Biochemist: Which surface does this antibody Fv cover on its target, a DUF2780 domain-containing protein from Corynebacterium?

Target: MENILLGSQRPAVVSALTNVAHSVIESTGGITGMALKGGLKTATAVRDDIVPHAIDTLLPDLAAALEPYWNTYSAGGFAGSFGAYLAENSSSVTADLAAIADGYVEGHDIGALKKLYTSARNKGLEVLGKHLGELGDTLEKFA

Starting Fv: VH: EVKLEESGGGLVQPGGSMKLSCAASGFDFSDYLMDWVRQSPEKGLEWVAEIDAEILKYAIHYAESVKGRFTVSRDDSKSSVYLQMNSLRAEDTGIYYCSGNLGLYWGQGTLVTVSA VL: QVVLTQSPGIMSASPGEKVTITCSASSSVIIFYWFQQKPGTSPKLWIYSADILQSGVPARFRGSGSGTSYSLTISRMEAEDAATYYCQQMDATTVTFGGGTKLEIK

In silico complex, binder last:
């Protein structure tokens, strides 16, 4: 999986994941959805391509973190879908993905956006956990 | 229900010291940046200090007017944030609020009066 | 440090009147909020990210602006809107409030 995501298809992977991110935020309702949209609006004001840029920057770490899950899923004969497999393991997958985001924020100067990250982190992880099916199914299309 | 409750305010002479506390409940306190904000009739709302969550290494910043005199700290095990105020001046008089998650949560405030 | 200047400092409006409160910044800001405060109570987050209403805020409120120029508009003043409104900005290391606008009902 890692070789495919970081190879010649990388621009297409980043584009597909960008679409998933926007779709998820737009479909998230209530107070959580409004907070995520507000954070995204503020981040986009800093950098108008913030979503695809962040996805591309983090893609190597994302691919590495998901590789063990892919290996177990594929060794099990591709039962169901990769998205369904990630959703069954949502607690550990969410923790692994949180570590990637936390590591980036810790290791880079993102200015005022660090305050938005602290504010949005747990709500963002809850939303991510609910959409691991779409994440995994999107990535499996490239495998 | 989210609750922030400040305590420790009162009357103090110029040059004196005072420690404020803020106890939190009803949310995951350790995950969020906490602020101290004060209010006076002359200046309205004035930010004092912030302390971030562990994920941001408890980063601390102060308003220039209190730098070197005030110390913010937090104890995540007690869901509490503190403000140690030293070398108090008349202009430090006001209601001190504890605020969390970028102003989403506020306590009721505690009055600090610095007067001879 | 960014300075936020609110205008007017105090104003009155009759019921049904359109109200506009402005906040200008000495340099471009990124994180910009509005707070409402009634006497004897703590401030409440009212509008965040310049134009997104906090939950429970009536639809007659609108935030707008970017860069150095921001406004809060009430399309039709109601008695319950009488309050002091504060603008706020945040950067990586500081938080700044405007001086406040006291809005009174006639």
């Amino acid at each position: 999986m890692e070789n495919i995501l970081l190879g010649s298809q990388r621009p297409a992977v980043v584009s597909a994941l960008t679409n998933v991110a926007h779709s998820v935020i737009e479909s998230t309702g209530g107070i959580t959805g409004m907070a995520l949209k507000g954070g995204l609006k503020t981040a986009t004001a800093v950098r108008d391509d913030i979503v695809p840029h962040a996805i591309d920057t983090l893609l190597p770490d994302l691919a590495a973190a998901l590789e063990p899950y892919w290996n177990t899923y594929s060794a099990g004969g591709f039962a169901g879908s990769f998205g369904a497999y990630l959703a069954e393991n949502s607690s550990s997958v969410t923790a692994d993905l949180a570590a990637i985001a936390d590591g980036y924020v810790e290791g880079h100067d993102i200015g005022a956006l660090k305050k938005l990250y602290t504010s949005a982190r747990n709500k963002g992880l809850e939303v991510l956990g609910k959409h691991l099916g779409e994440l995994g199914d999107t990535l499996e299309k490239f495998a | 229900e989210v609750k922030l409750e400040e305590s420790g305010g009162g009357l103090v002479q110029p040059g004196g010291s005072m420690k404020l506390s803020c106890a939190a409940s009803g949310f995951d306190f350790s995950d969020y940046l906490m602020d101290w904000v004060r209010q006076s009739p002359e200046k309205g709302l004035e930010w004092v200090a912030e302390i971030d969550a562990e994920i941001l290494k408890y980063a601390i910043h102060y308003a220039e007017s209190v730098k070197g005199r005030f110390t913010v700290s937090r104890d995540d095990s007690k869901s509490s944030v503190y403000l140690q105020m030293n070398s108090l001046r008349a202009e430090d008089t006001g209601i001190y609020y504890c605020s969390g998650n970028l102003g989403l949560y506020w306590g009721q405030g505690t009055l600090v009066t610095v007067s001879a | 440090q960014v300075v936020l200047t609110q205008s007017p400092g105090i104003m009155s409006a009759s019921p049904g009147e359109k109200v506009t409160i402005t906040c200008s910044a000495s340099s471009s800001v990124i994180i910009f909020y509005w707070f409402q405060q009634k006497p004897g109570t703590s401030p409440k987050l009212w509008i965040y990210s310049a134009d997104i209403l906090q939950s429970g805020v009536p639809a007659r409120f609108r935030g707008s602006g970017s860069g150095t120029s921001y406004s809060l508009t009430i399309s039709r003043m109601e008695a319950e809107d009488a309050a002091t409104y504060y603008c706020q900005q945040m950067d990586a290391t500081t938080v700044t409030f405007g001086g406040g606008t006291k809005l009174e009902i006639k």

Structural biologist: Two largely helical stretches. The light chain, LC, covers Ile31 to Val46 and shares the Asp102 to Asn122 stretch with the heavy chain, HC. Binder residues carry HC or LC, and unprefixed residues belong to the target. Numbering is sequential along each chain. Every structure and every verdict on binding here is computed rather than measured.

Biochemist: I can only afford variants that improve binding. Does the first trial, LC S55Y/D91Y, qualify?

Structural biologist: It doesn't; predicted binding falls sharply. In the parent sequence, meaning the best design so far, LC Ser55 in CDR-L2 rests against Ile31, and the backbone of LC Asp91 in CDR-L3 hydrogen-bonds to Lys115. The variant cannot be placed reliably, so crowding by either tyrosine is only a guess.

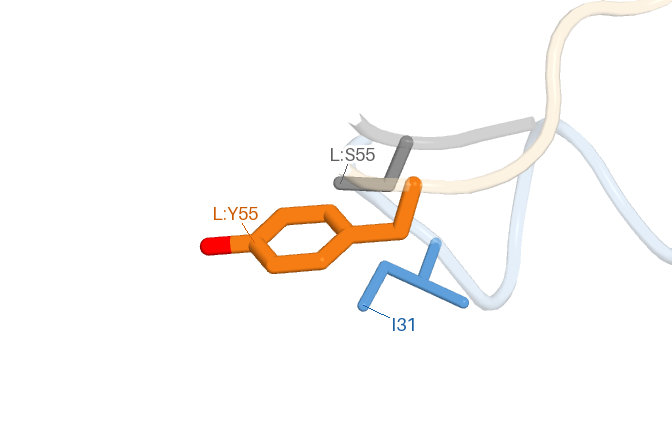
LC S55Y beside Ile31, with the old side chain gray, the new one orange and target residues blue. The close-ups each come from a single predicted structure, whose polar contacts are dashed; the text counts only contacts that most of the models share.

Biochemist: Is binding lower or higher after HC D28S/LC A50V?

Structural biologist: Neither; the prediction is essentially the same. These CDR-H1 and CDR-L2 positions have no lasting contact with the target before or after, which may explain the tolerance.

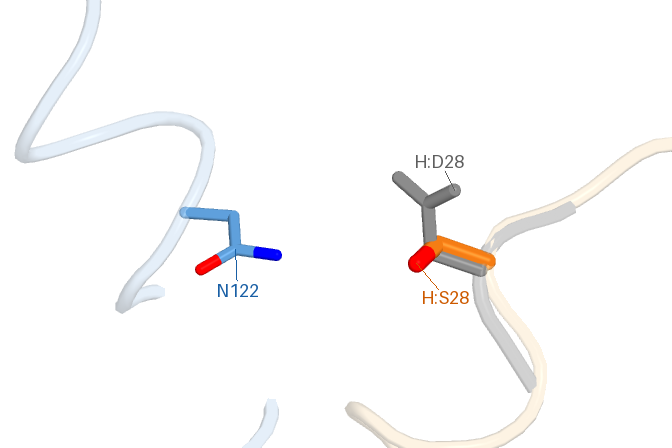
HC D28S, shown with Asn122.

Biochemist: Tell me if HC L33I/D52G compromises binding.

Structural biologist: No, predicted binding is intact. HC Ile33 in CDR-H1 keeps the leucine's contact with Lys115 and adds Thr118, while HC Gly52 in CDR-H2 gives up a hydrogen bond to Thr118. The salt bridge from HC Lys57 to Glu106 also goes. Gains and losses may cancel, and the parent sequence stays.

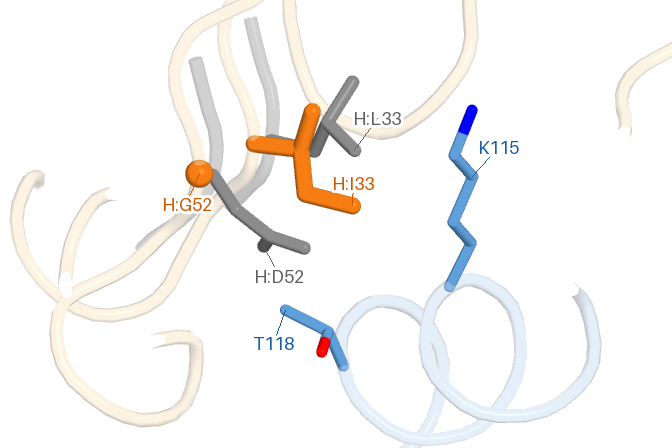
HC L33I/D52G with Lys115 and Thr118.

Biochemist: Can I order HC M34F/L56F without worrying about losing binding?

Structural biologist: No, binding is expected to drop. HC Leu56 in CDR-H2 touches Lys114, and phenylalanine adds Val105 and Tyr117. HC position 34 in CDR-H1 stays off the target, although nearby HC Tyr32 loses Ser119. A disturbed loop is possible, but the contacts don't settle the cause.

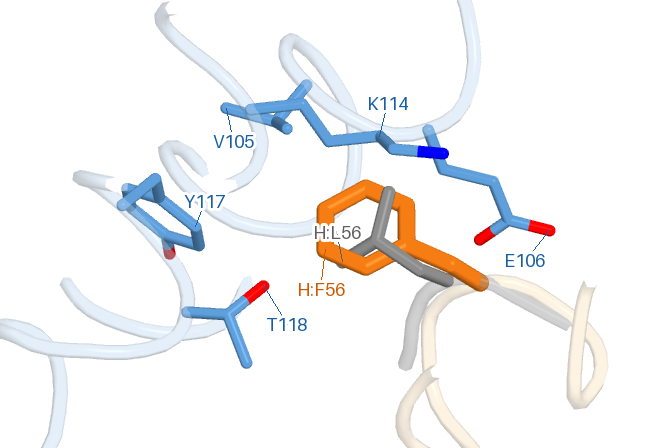
HC L56F with Val105, Lys114 and Tyr117.

Biochemist: Rate HC L102Y/LC D91T as a modification.

Structural biologist: Very harmful, by prediction. HC Leu102 in CDR-H3 normally nestles against Lys115, Leu116 and Ser119, and LC Asp91 offers its backbone to Lys115. No dependable binding arrangement emerges for the variant. Tyrosine may be too large for the leucine's site, but both trials replacing LC Asp91 fare badly, so either substitution could be responsible.

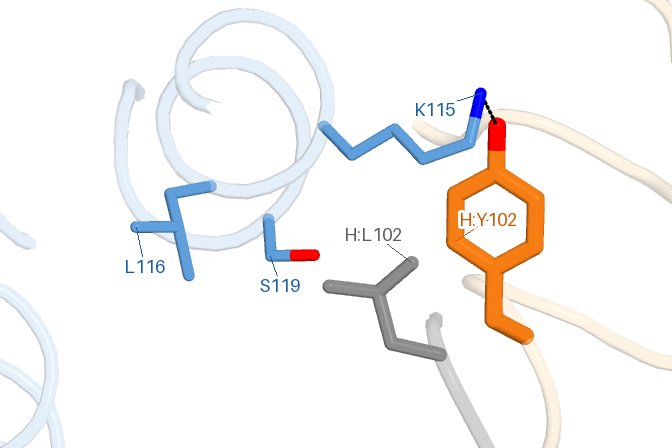
HC L102Y with Lys115, Leu116 and Ser119.

Biochemist: Does HC I55F/LC I30L earn a place in my budget?

Structural biologist: It doesn't; computed binding is flat. HC Phe55 in CDR-H2 keeps Asp102 and adds Tyr117, Thr118 and Arg121. LC Leu30 in CDR-L1 keeps Val46 and adds Thr42. However, LC Ser49 loses its hydrogen bond to the Gly38 backbone and HC Tyr32 leaves Ser119, perhaps offsetting the extra packing.

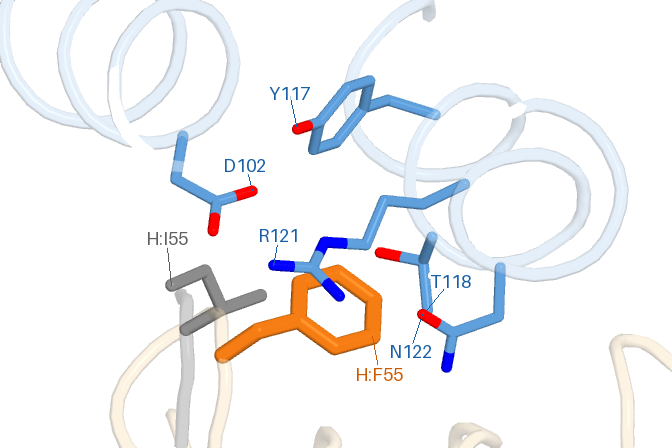
HC I55F with Asp102, Tyr117, Thr118 and Arg121.

Biochemist: Does binding go down or up with HC L56D/LC M90K?

Structural biologist: Far down in the prediction, which leaves the Fv's placement uncertain. In the parent sequence, HC Leu56 lies against Lys114, and LC Met90 in CDR-L3 against Lys115. Lysine's long hydrocarbon stem suits such nonpolar partners. Burying new charges there could be costly, especially a positive one beside Lys115.

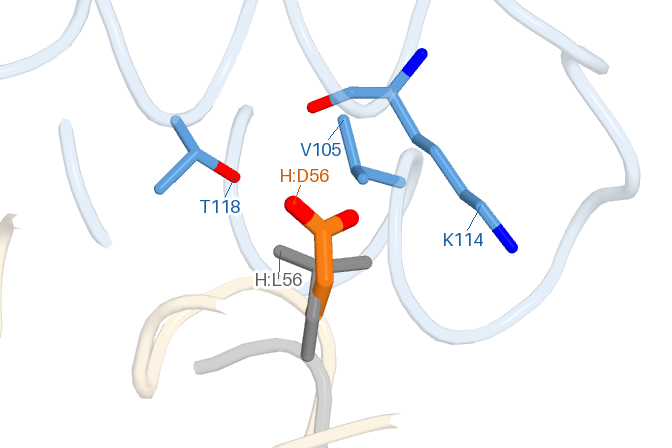
HC L56D laid onto the parent sequence's pose, with Val105, Lys114 and Thr118.

Biochemist: Does HC Y32N/LC I31Y compromise binding?

Structural biologist: Yes, predicted binding suffers badly. HC Tyr32 in CDR-H1 leans on Ser119, whereas asparagine only grazes Thr118. LC Tyr31 in CDR-L1 retains the isoleucine's contacts with Ala112 and Leu116 and adds Thr42, but the backbone hydrogen bond from LC Thr94 to Lys115 disappears. Lost packing at one site or excess bulk at the other could explain it.

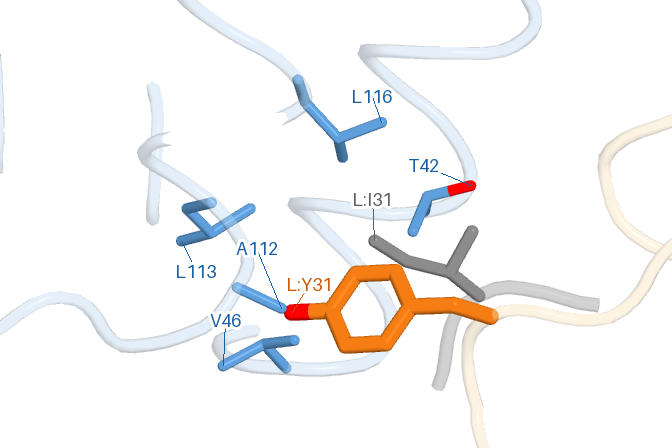
LC I31Y with Thr42, Ala112 and Leu116.

Biochemist: Is LC I30L/D51S safe to order?

Structural biologist: Yes, binding is predicted to improve, and this becomes the parent sequence. LC Leu30 again reaches Thr42 as well as Val46. In CDR-L2, LC Ser51 only brushes Lys41, where aspartate makes a salt bridge, while LC Ile52 gains contact with that lysine. Exposed salt bridges often contribute little, so better packing may outweigh the loss, though neither substitution is tested alone.

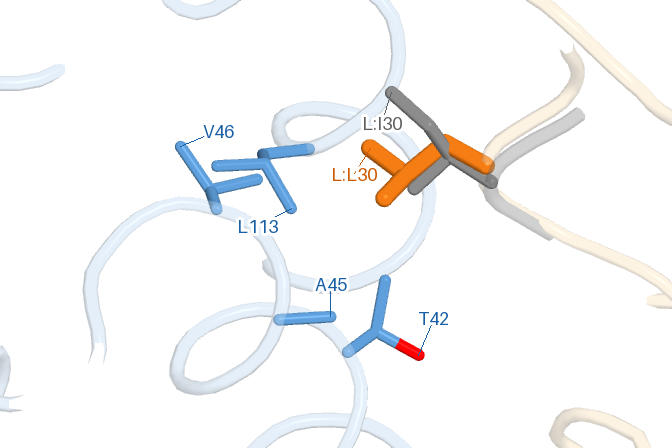
LC I30L with Thr42, Ala45, Val46 and Leu113.

Biochemist: How would you rate HC N101D/LC Q54A?

Structural biologist: Beneficial, according to the prediction, so both substitutions join the parent sequence. HC Asp101 in CDR-H3 keeps the asparagine's hydrogen bond to Ser119 and adds a salt bridge to Lys123. LC position 54 in CDR-L2 goes from no consistent contact to skimming Met34, which LC Ser55 now contacts. Adding a complementary charge with little change in shape is a plausible cause, but the alanine may contribute.

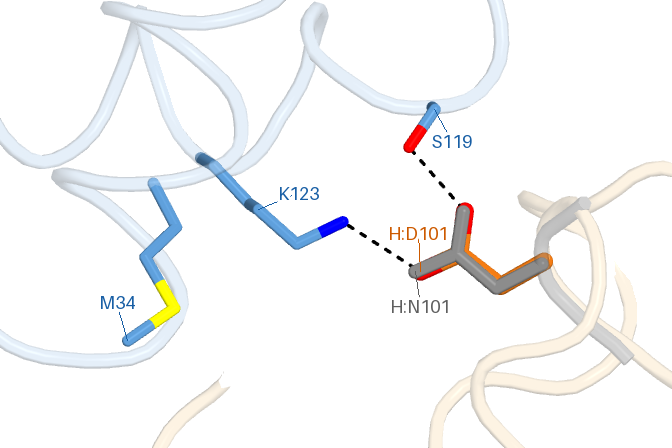
HC N101D with Met34, Ser119 and Lys123.

Biochemist: Does HC D101Q/LC S51Q qualify as an improvement?

Structural biologist: It doesn't; modelled binding drops steeply. HC Gln101 still hydrogen-bonds to Ser119 but loses the Lys123 salt bridge. LC Gln51 hydrogen-bonds to Lys41, as serine does in the current parent sequence, yet the LC Ser49 backbone loses its bond to that lysine. This fits a role for the negative charge, without excluding harm from the longer side chains.

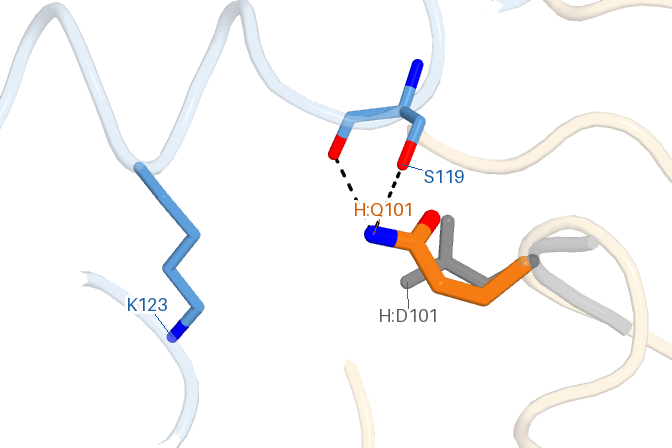
HC D101Q with Ser119 and Lys123.

Biochemist: Is binding lower or higher after HC I55F/LC I52V?

Structural biologist: Lower, as computed. HC Phe55 keeps Arg121 and trades Asp102 for Tyr117 and Thr118. In CDR-L2, LC Val52 touches Gly38, where isoleucine touches Lys37. Elsewhere, HC Leu102 loses Leu116, and LC Ser49 its backbone bond to Lys41. Both trials with this phenylalanine lose distant contacts, so the ring may shift how the Fv sits.

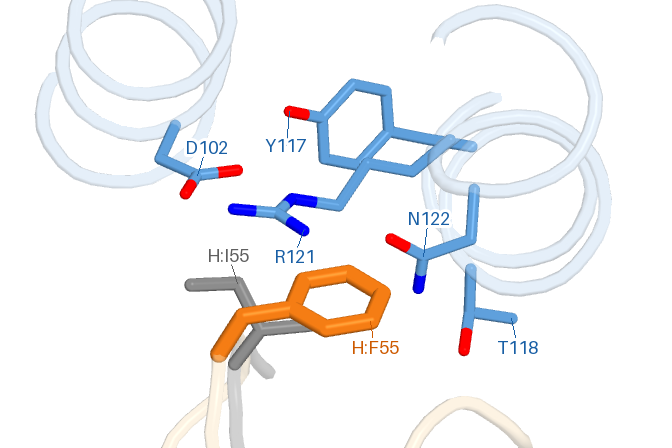
HC I55F with Asp102, Tyr117, Thr118 and Arg121.

Biochemist: Tell me whether HC A53L/LC S55W hurts binding.

Structural biologist: Yes, predicted binding weakens. HC position 53 in CDR-H2 hardly reaches Thr118 either way. LC Trp55 extends the serine's Met34 contact to Gly30 and Ile31, but HC Tyr32 loses Ser119, HC Leu33 loses Lys115, and HC Asp52 loses its hydrogen bond to Thr118. The added bulk may loosen the heavy chain's fit.

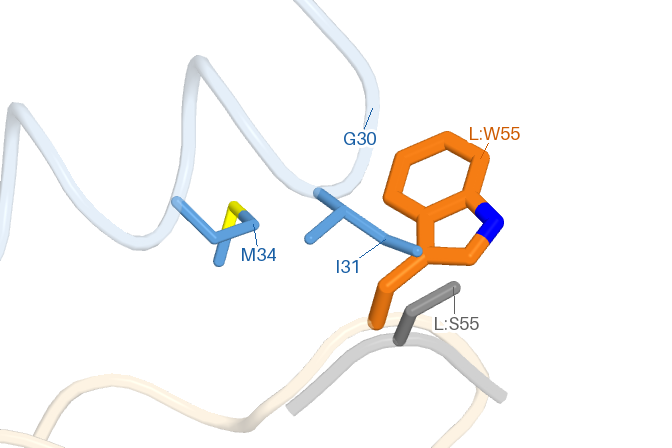
LC S55W with Gly30, Ile31 and Met34.

Biochemist: Could I order HC L104W/LC L30P without risking binding?

Structural biologist: No, a decline is predicted. In CDR-H3, HC Trp104 meets Met34 and Ala35, where leucine just grazes Ile31. LC Pro30 abandons Thr42, Val46 and Leu113 for Ala112. Proline's shorter reach and constrained backbone may suit that patch poorly, although the tryptophan could share the blame.

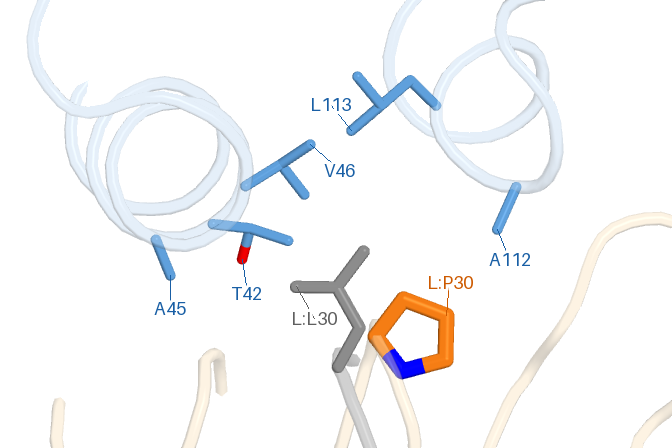
LC L30P with Thr42, Val46, Ala112 and Leu113.

Biochemist: What is your rating of HC D31Y/LC Y33I?

Structural biologist: Most likely neutral, going by the prediction. HC Tyr31 in CDR-H1 stays against Asn122 without the aspartate's hydrogen bond, and LC Ile33 in CDR-L1 loses the tyrosine's faint contact with Leu116. Those interactions may be dispensable, or offset by new packing around Met34.

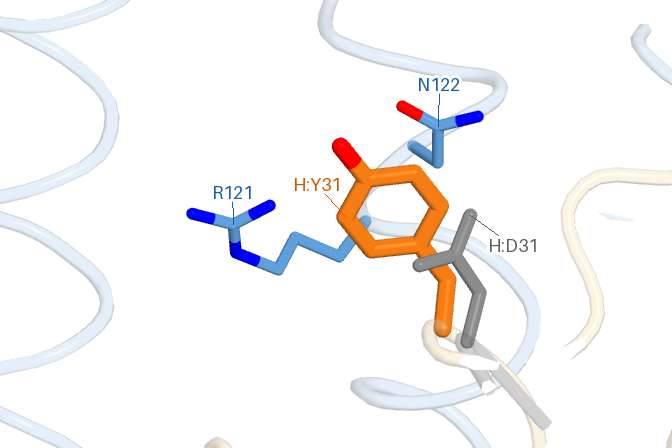
HC D31Y with Arg121 and Asn122.

Biochemist: Is LC I52W/S55M an improvement worth paying for?

Structural biologist: No, expected binding is level. LC Trp52 keeps Lys37 and adds Lys41, while LC Met55 exchanges the serine's Met34 contact for Gly30 and Ile31. This edge seems to accommodate the larger pair without benefit, so neither is kept.

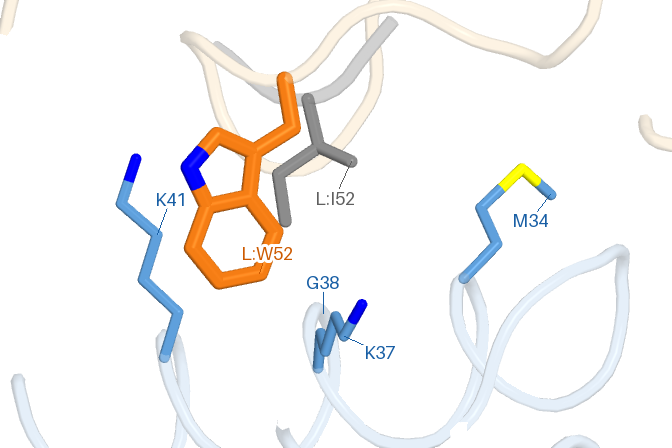
LC I52W with Met34, Lys37, Gly38 and Lys41.

Biochemist: Which design is best overall?

Structural biologist: The one carrying HC N101D and LC I30L/D51S/Q54A. It is predicted to bind far better than the start, with a confidently modelled interface.

Its sequence: VH: EVKLEESGGGLVQPGGSMKLSCAASGFDFSDYLMDWVRQSPEKGLEWVAEIDAEILKYAIHYAESVKGRFTVSRDDSKSSVYLQMNSLRAEDTGIYYCSGDLGLYWGQGTLVTVSA VL: QVVLTQSPGIMSASPGEKVTITCSASSSVLIFYWFQQKPGTSPKLWIYSASILASGVPARFRGSGSGTSYSLTISRMEAEDAATYYCQQMDATTVTFGGGTKLEIK

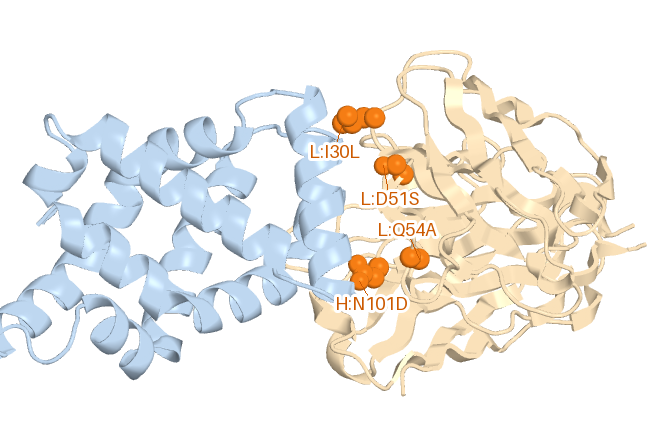
The whole final complex, with the target pale blue, the binder pale orange and side chains that differ from the start as orange spheres.

Biochemist: So what does this target want from a binder?

Structural biologist: The predictions favor keeping Lys115 surrounded, with a salt bridge from HC Glu50, a backbone hydrogen bond from LC Asp91, and nonpolar packing from HC Leu33, HC Leu102 and LC Met90. They also favor complementary charges, with HC Asp101 facing Lys123 and HC Lys57 facing Glu106.

Medium-sized aliphatic side chains suit the other packing sites: LC Leu30 against Thr42, Val46 and Leu113, LC Ile31 against Ala112 and Leu116, HC Ile55 against Asp102 and Arg121, and HC Leu56 against Lys114. Near Gly38 and Lys41, small polar LC Ser49 and LC Ser51 appear sufficient.

Because the substitutions come in pairs, individual blame is uncertain. Still, the predictions argue against new aromatic rings at those aliphatic sites or LC position 55, charges replacing HC Leu56 or LC Met90, proline at LC position 30, and replacing HC Asp101 or LC Asp91. A side chain that touches more of this target often brings no predicted gain when existing contacts give way.